Designing an antibody against a Limosilactobacillus DUF3892 protein

Our target is a DUF3892 domain-containing protein from Limosilactobacillus: MSSHSYQIVAIKTKYSFSDTPEDIIAVKLSFDYVESVPDVISSIKYGSTYYYTDRFGYKSEVEVVHPTHGDPYIRTKANYTTKDNLLSLPRF

We start from this antibody Fv, its heavy chain (HC) and light chain (LC) each numbered sequentially: VH: EVKLVESGGGLVQPGGSLRLSCATSGFTFSDYSMAWVRQPPGKALEWLAFINSGSAGETTDYSASVKGRFTISRDNSQSILYLQMNTLRAEDSATYYCARFETDQPNYQYWGQGTLVTVSA VL: QVLMTQTPLSLPVSLGDQASISCRSSQSFLPPHFKNLIEWYLQKPGQSPKLLIYKASNRASGVPDRFSGSGSGTDFTLKISRVEAEDLGVYYCFQMLQGNSTFGGGTKLEIK

This is the structural model for those sequences.
Amino acid sequence: MSSHSYQIVAIKTKYSFSDTPEDIIAVKLSFDYVESVPDVISSIKYGSTYYYTDRFGYKSEVEVVHPTHGDPYIRTKANYTTKDNLLSLPRF
Amino acid sequence: EVKLVESGGGLVQPGGSLRLSCATSGFTFSDYSMAWVRQPPGKALEWLAFINSGSAGETTDYSASVKGRFTISRDNSQSILYLQMNTLRAEDSATYYCARFETDQPNYQYWGQGTLVTVSA
Amino acid sequence: QVLMTQTPLSLPVSLGDQASISCRSSQSFLPPHFKNLIEWYLQKPGQSPKLLIYKASNRASGVPDRFSGSGSGTDFTLKISRVEAEDLGVYYCFQMLQGNSTFGGGTKLEIK
Repeated sequence: MSSHSYQIVAIKTKYSFSDTPEDIIAVKLSFDYVESVPDVISSIKYGSTYYYTDRFGYKSEVEVVHPTHGDPYIRTKANYTTKDNLLSLPRF
Repeated sequence: EVKLVESGGGLVQPGGSLRLSCATSGFTFSDYSMAWVRQPPGKALEWLAFINSGSAGETTDYSASVKGRFTISRDNSQSILYLQMNTLRAEDSATYYCARFETDQPNYQYWGQGTLVTVSA
Repeated sequence: QVLMTQTPLSLPVSLGDQASISCRSSQSFLPPHFKNLIEWYLQKPGQSPKLLIYKASNRASGVPDRFSGSGSGTDFTLKISRVEAEDLGVYYCFQMLQGNSTFGGGTKLEIK
């Protein structure tokens, strides 16, 4: 199984004013493919990675969260260099 | 009615340059990603270059065969797609098509008629 | 770089025959939703390519139901149940995995 790395350039949220990662329902990749969050989660399970470039030029990886209650969702994987989060990407 | 019309093809010597245009109408150009595809006479289609929509930052990607020599660009105010071709080689001789990318059902449904480029000494 | 190996290169048929065209990729389209990045095009002589199938199996608008696409992973197939004269031309599979798009080498459907 080949591992692939995909760049997210925009997000779609449940509501235009959503401010929580649970509300992200789809992403737009750098080649203009729109992928649903369930499909992203499936792709990560198959070994692919997803990232975005924040407004400071730093590459931030995306992770899956499996909450005790509710559906899985994606969010920014925190590290020492993370200056922003996935919710700061352009909305579509 | 969606229309794509390529122009700018012609005869050029090896090492020369040429700029192709794709004039578009019937849709909001800046909302769509666009591509260039070529076909040498009697040969297969070859995808060359891609440029994202305005909302995706107009980022670009290229096939290995043209990367570094060709530049895809767009003028959203005039609704024109461009392909700047530098350092042309005989193997670049082909009909060049522009096509509109359909994000929601990913595919290329709309194509221009093509413009012929001939690279010959 | 994803290579698409298309077979056969030439497919002579009689009108009314079933035709089958195969496309094999050098990389797997998994998980299965990545088959959404597989398409088939028909190019008739002197014309621009026309979309036939998108998402591996969905017929484009106006495409007759005698055309069907199938496949998953590395192997994709286009079938024509009853070839008609307007079906003649060159068929191309196409992939957009990871943004590096490639066409197959083409299959010329022609009369015996």

Every structure and binding outcome here is a computational prediction, and none comes from an assay.

We begin with HC S33N + LC F34L + LC L97E + LC G99D. HC S33 hydrogen-bonds to target D32, LC F34 rests against target Y6 and S43, and LC L97 and G99 graze target Y6 and F31, respectively. The substitutions leave the predicted hold far looser than in the starting design, our reference. No reliable pose emerges. Adding acids beside aromatic rings may be costly, but we cannot single out a cause.

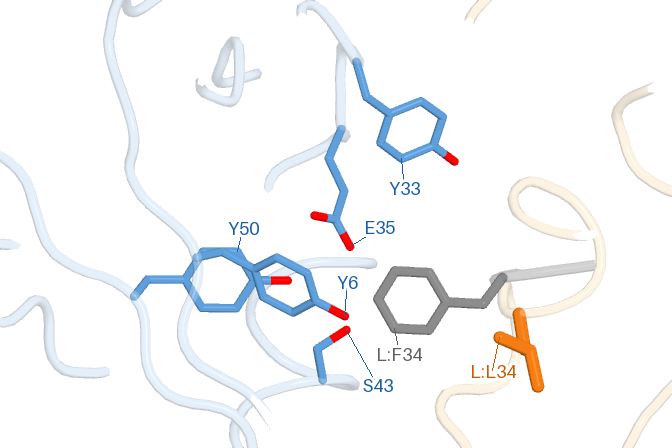
LC F34L near target Y6, E35 and S43, with the old side chain gray, the new one orange and target residues blue. Here and below, any dashes link polar atoms that lie close in one sampled model; the text goes by what most predictions agree on, which may be fewer bonds.

Next comes HC N52Q + LC N100S. HC N52, in CDR-H2, hydrogen-bonds to the backbone of target S30, while LC N100 has no lasting contact. Introduced together, these give a severely compromised predicted affinity. The complex cannot be placed with confidence, so contacts offer no explanation.

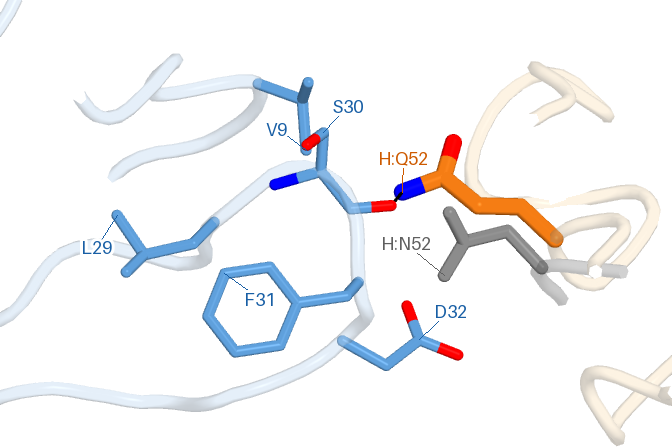
HC N52Q beside target S30, F31 and D32.

Now take HC T103K + HC P106M + LC H33K + LC M96Q. HC T103 hydrogen-bonds to target D32, and HC P106 touches target Y33. LC H33 hydrogen-bonds to target E35 and contacts D39, while LC M96 brushes target F31. This set strongly disfavors modelled binding, leaving no dependable pose. Evidently, offering lysines to an acidic surface is not enough.

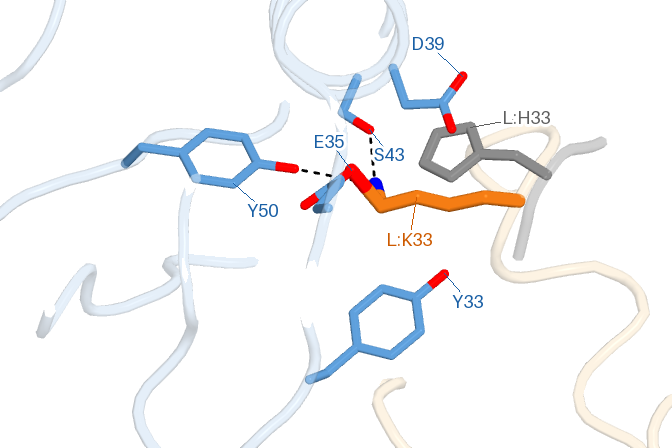
LC H33K near target E35, D39 and S43.

The fourth trial is HC F101H + LC F34R. The HC phenylalanine, in CDR-H3, lies against target D32, and the LC one, in CDR-L1, against target Y6 and S43. Following these substitutions, the antibody is predicted to bind more strongly, and this becomes the reference. The histidine hydrogen-bonds to D32, although HC T103 loses its contact there. The arginine forms a salt bridge with target E35 and hydrogen-bonds to target Y6, S43 and Y50. Both plausibly help by giving polar groups a partner.

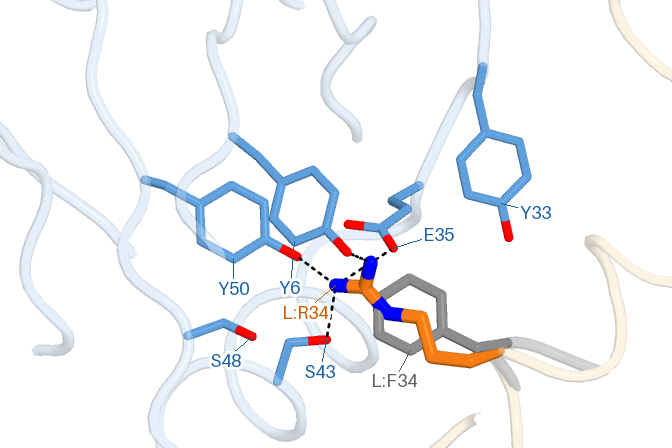
LC F34R among target Y6, E35, S43 and Y50.

From there we try HC H101S + LC L30V, replacing that histidine on target D32 and a leucine that leans on Y46 in the target's helix. Predicted binding worsens. The valine still reaches Y46, but the serine makes no persistent contact, so it is probably too short to stand in for histidine.

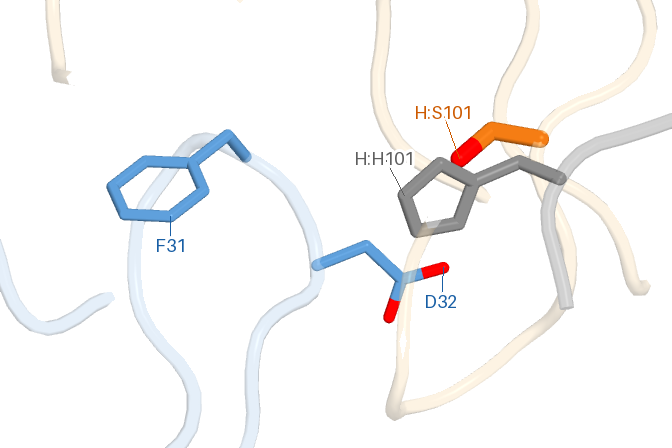
HC H101S near target F31 and D32.

Consider HC F50I + LC L30G. HC F50 covers target F31 and D32, and LC L30 again meets target Y46. In the calculation, the pair appears to compromise binding severely, and the pose is uncertain. Glycine removes the side chain facing Y46 and may loosen the loop, though neither substitution is tested alone.

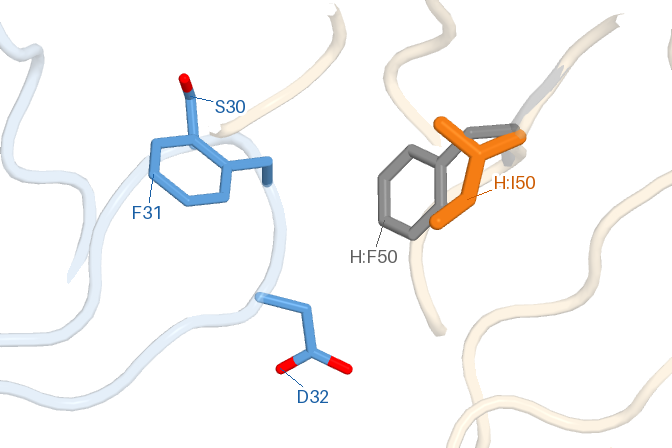
HC F50I by target S30, F31 and D32, with the variant overlaid on the reference pose.

We turn to HC N52Y + LC L37I. The asparagine bonds to the backbone of target S30, and the leucine sits against target Y33. These leave the predicted grip far looser, with no trustworthy pose. A bulky ring may fit poorly against that backbone, or isoleucine's different branching may disturb the packing at Y33.

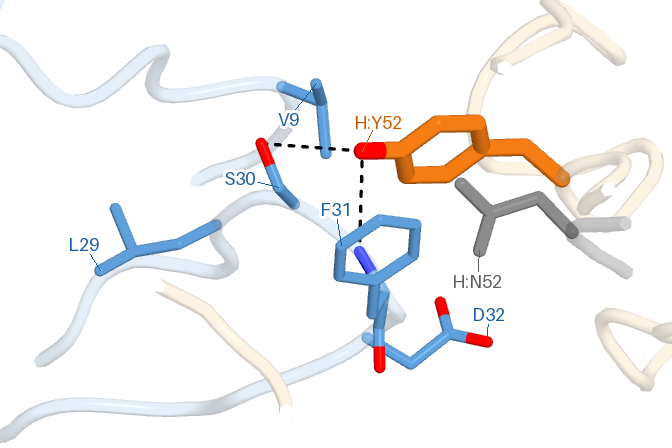
HC N52Y near target L29, S30 and D32.

The eighth trial is HC S33L + HC N52Q + LC R34F + LC M96T. HC S33 and N52 hydrogen-bond to target D32 and the S30 backbone, respectively. LC R34 holds its polar network around target E35, and LC M96 contacts target F31. Together, the substitutions give an improved predicted affinity, and we carry all four forward.

The leucine now lies across target F31 and D32, while the glutamine keeps the S30 bond and also reaches D32. The restored phenylalanine nestles against target Y6, Y33, E35 and S43, and the threonine stays on F31. My reading is that glutamine takes over serine's bond, letting leucine add nonpolar contact. That could be why N52Q fares differently here than in the second trial. Notice, too, that the salt bridge is dispensable in this combination.

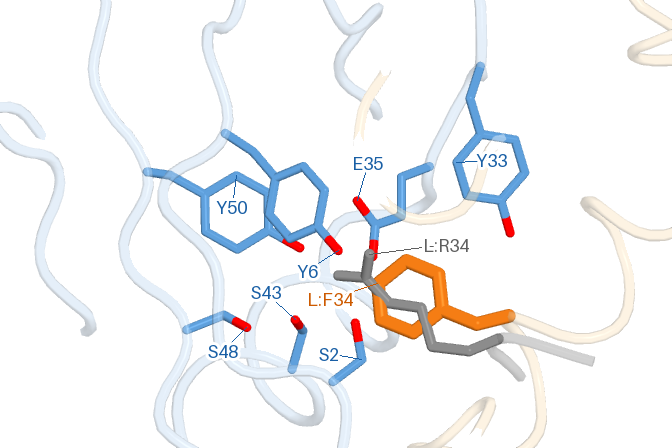
LC R34F among target Y6, Y33, E35 and S43.

On this new reference we make HC F50I + LC L37E. HC F50 now touches target S30 and F31, and LC L37 touches target F31 and Y33. The pair heavily disfavors computed binding, and no convincing pose is found. I suspect the glutamate, which would put a charge against aromatic rings on an already acidic surface.

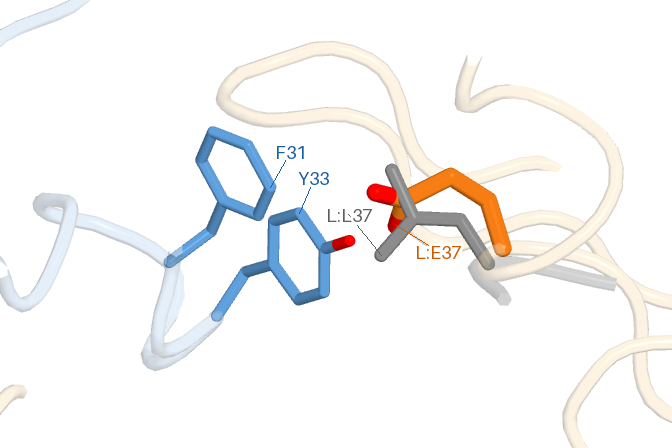
LC L37E near target F31 and Y33, with the variant overlaid on the reference pose.

Then we have HC L33A + LC L97I. HC L33 spans target F31 and D32, while LC L97, in CDR-L3, hydrogen-bonds through its backbone to target Y6. With these, the antibody is expected to bind much more weakly. The isoleucine keeps that bond and adds contact with target H4. Alanine, however, no longer reaches F31, and HC Q52 loses its bond to D32, so the smaller HC side chain is the likelier cause.

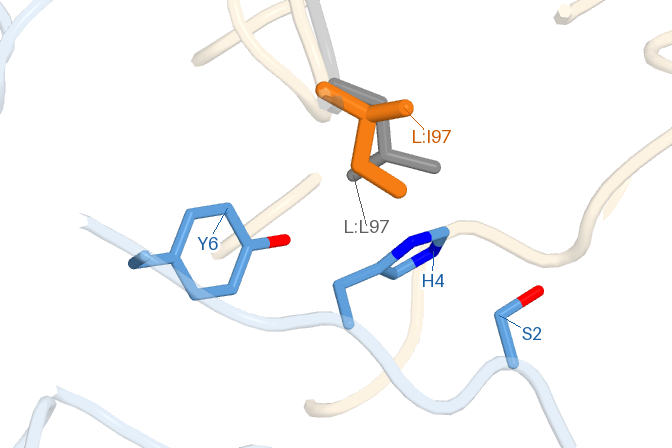
LC L97I beside target S2, H4 and Y6.

Another trial combines HC L33V + LC N36T + LC L37I + LC L97I. We have just seen the contacts of HC L33 and LC L97. LC N36 hydrogen-bonds to target Y33, and LC L37 lies against target F31 and Y33. Predicted binding worsens sharply, without a credible pose. Every new side chain branches at its beta carbon, which may cost reach or strain the loops.

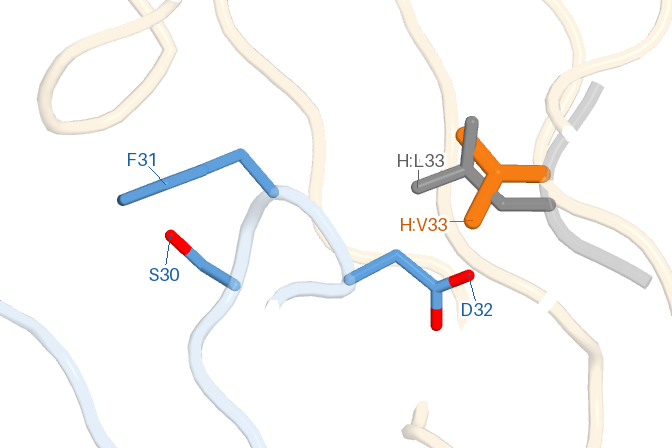
HC L33V near target S30, F31 and D32.

Now for HC F50I + HC P106N. The phenylalanine meets target S30 and F31, and the proline meets target Y33. The pair appears to boost binding in the model and becomes the reference. Isoleucine retains F31, asparagine retains Y33, and HC Q52 gains a hydrogen bond to the backbone of target L29. Perhaps the smaller neighbor lets that glutamine settle in, or replacing proline relaxes CDR-H3. The earlier losses with F50I may therefore reflect its companion substitutions.

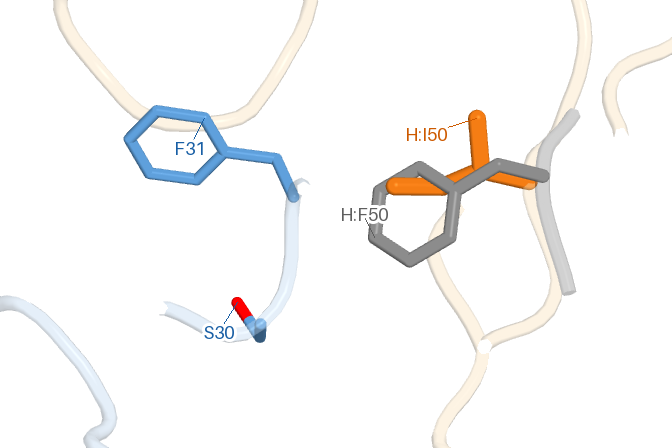
HC F50I beside target S30 and F31.

Next is LC F34W + LC T96I. The phenylalanine contacts target Y6, Y33 and S43, and the threonine contacts target F31. The substitutions leave the modelled hold far looser. Tryptophan keeps both tyrosines and hydrogen-bonds to S43, but isoleucine only skims F31. LC L97 also loses its backbone bond to Y6, and LC Q98 its contact with target H4. The added bulk may be displacing CDR-L3.

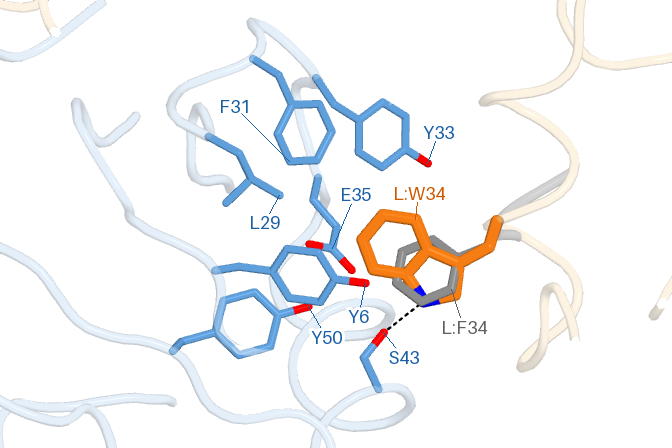
LC F34W among target Y6, Y33, S43 and Y50.

We move to LC N36L + LC L37Y. Both original residues touch target Y33, the asparagine with a hydrogen bond. Introduced into the reference, the pair gives a badly compromised predicted affinity. Both still touch Y33, and the tyrosine reaches target F31, but the hydrogen bond is gone. LC L30 also loses target Y46, and LC P31 loses target S42 and S43, suggesting that CDR-L1 shifts against the helix.

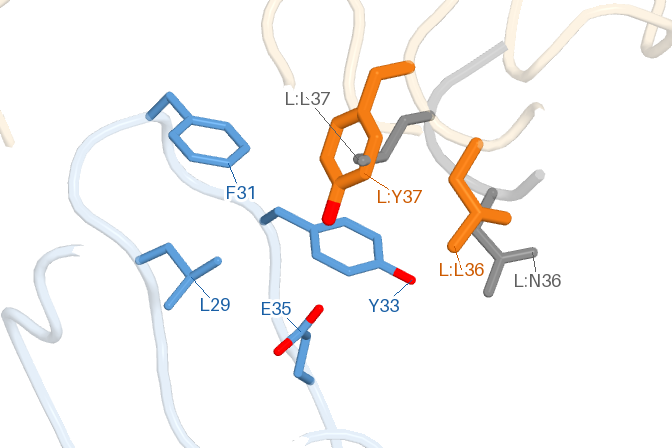
LC N36L + LC L37Y near target F31, Y33 and E35.

Now consider HC T103Y + LC L97S. In this reference, HC T103 again hydrogen-bonds to target D32, and the LC L97 backbone bonds to target Y6. The pair strongly disfavors predicted binding. Tyrosine spreads over target K28, D32 and V34 without that hydrogen bond, and serine has no lasting contact. Broader packing apparently cannot repay the lost bonds.

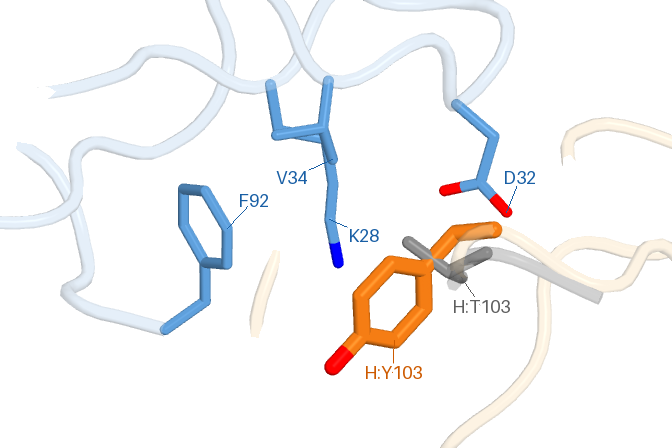
HC T103Y among target K28, D32 and V34.

The best design, then, comes from the twelfth trial and is predicted to bind far better than the start. It carries HC S33L + HC F50I + HC N52Q + HC F101H + HC P106N + LC M96T: VH: EVKLVESGGGLVQPGGSLRLSCATSGFTFSDYLMAWVRQPPGKALEWLAIIQSGSAGETTDYSASVKGRFTISRDNSQSILYLQMNTLRAEDSATYYCARHETDQNNYQYWGQGTLVTVSA VL: QVLMTQTPLSLPVSLGDQASISCRSSQSFLPPHFKNLIEWYLQKPGQSPKLLIYKASNRASGVPDRFSGSGSGTDFTLKISRVEAEDLGVYYCFQTLQGNSTFGGGTKLEIK

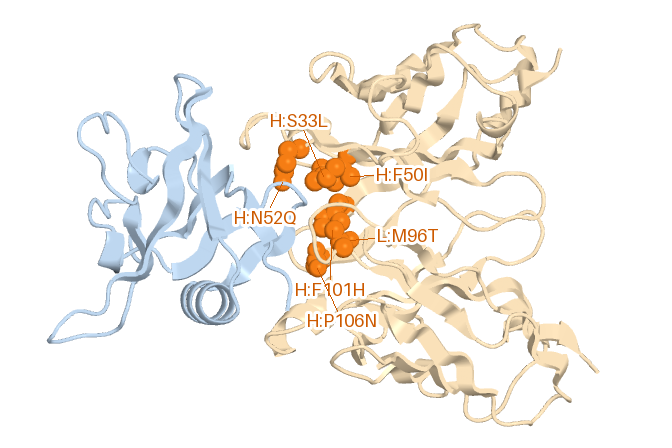
The whole final complex, with the target pale blue, the binder pale orange and side chains that differ from the start as orange spheres.

So what does this target want? Because substitutions always came in groups, these preferences are inferences. The predictions favor neutral hydrogen-bond donors around target D32, namely HC Q52, H101 and T103, with the glutamine also bonding to the target's L29 and S30 backbone. At target F31 they favor medium-sized side chains with nonpolar surface: HC L33, HC I50 and LC T96.

Along the light chain, they favor N36 for bonding to target Y33, L37 for packing there, and H33 for bonding to target E35. LC L30 and P31 cover the target's helix, and the LC L97 backbone holds target Y6. LC position 34 accommodates phenylalanine or arginine.

The predictions argue against shrinking HC L33, HC H101 or LC L30, placing acids beside the target's aromatic rings, and adding bulk at the expense of existing hydrogen bonds.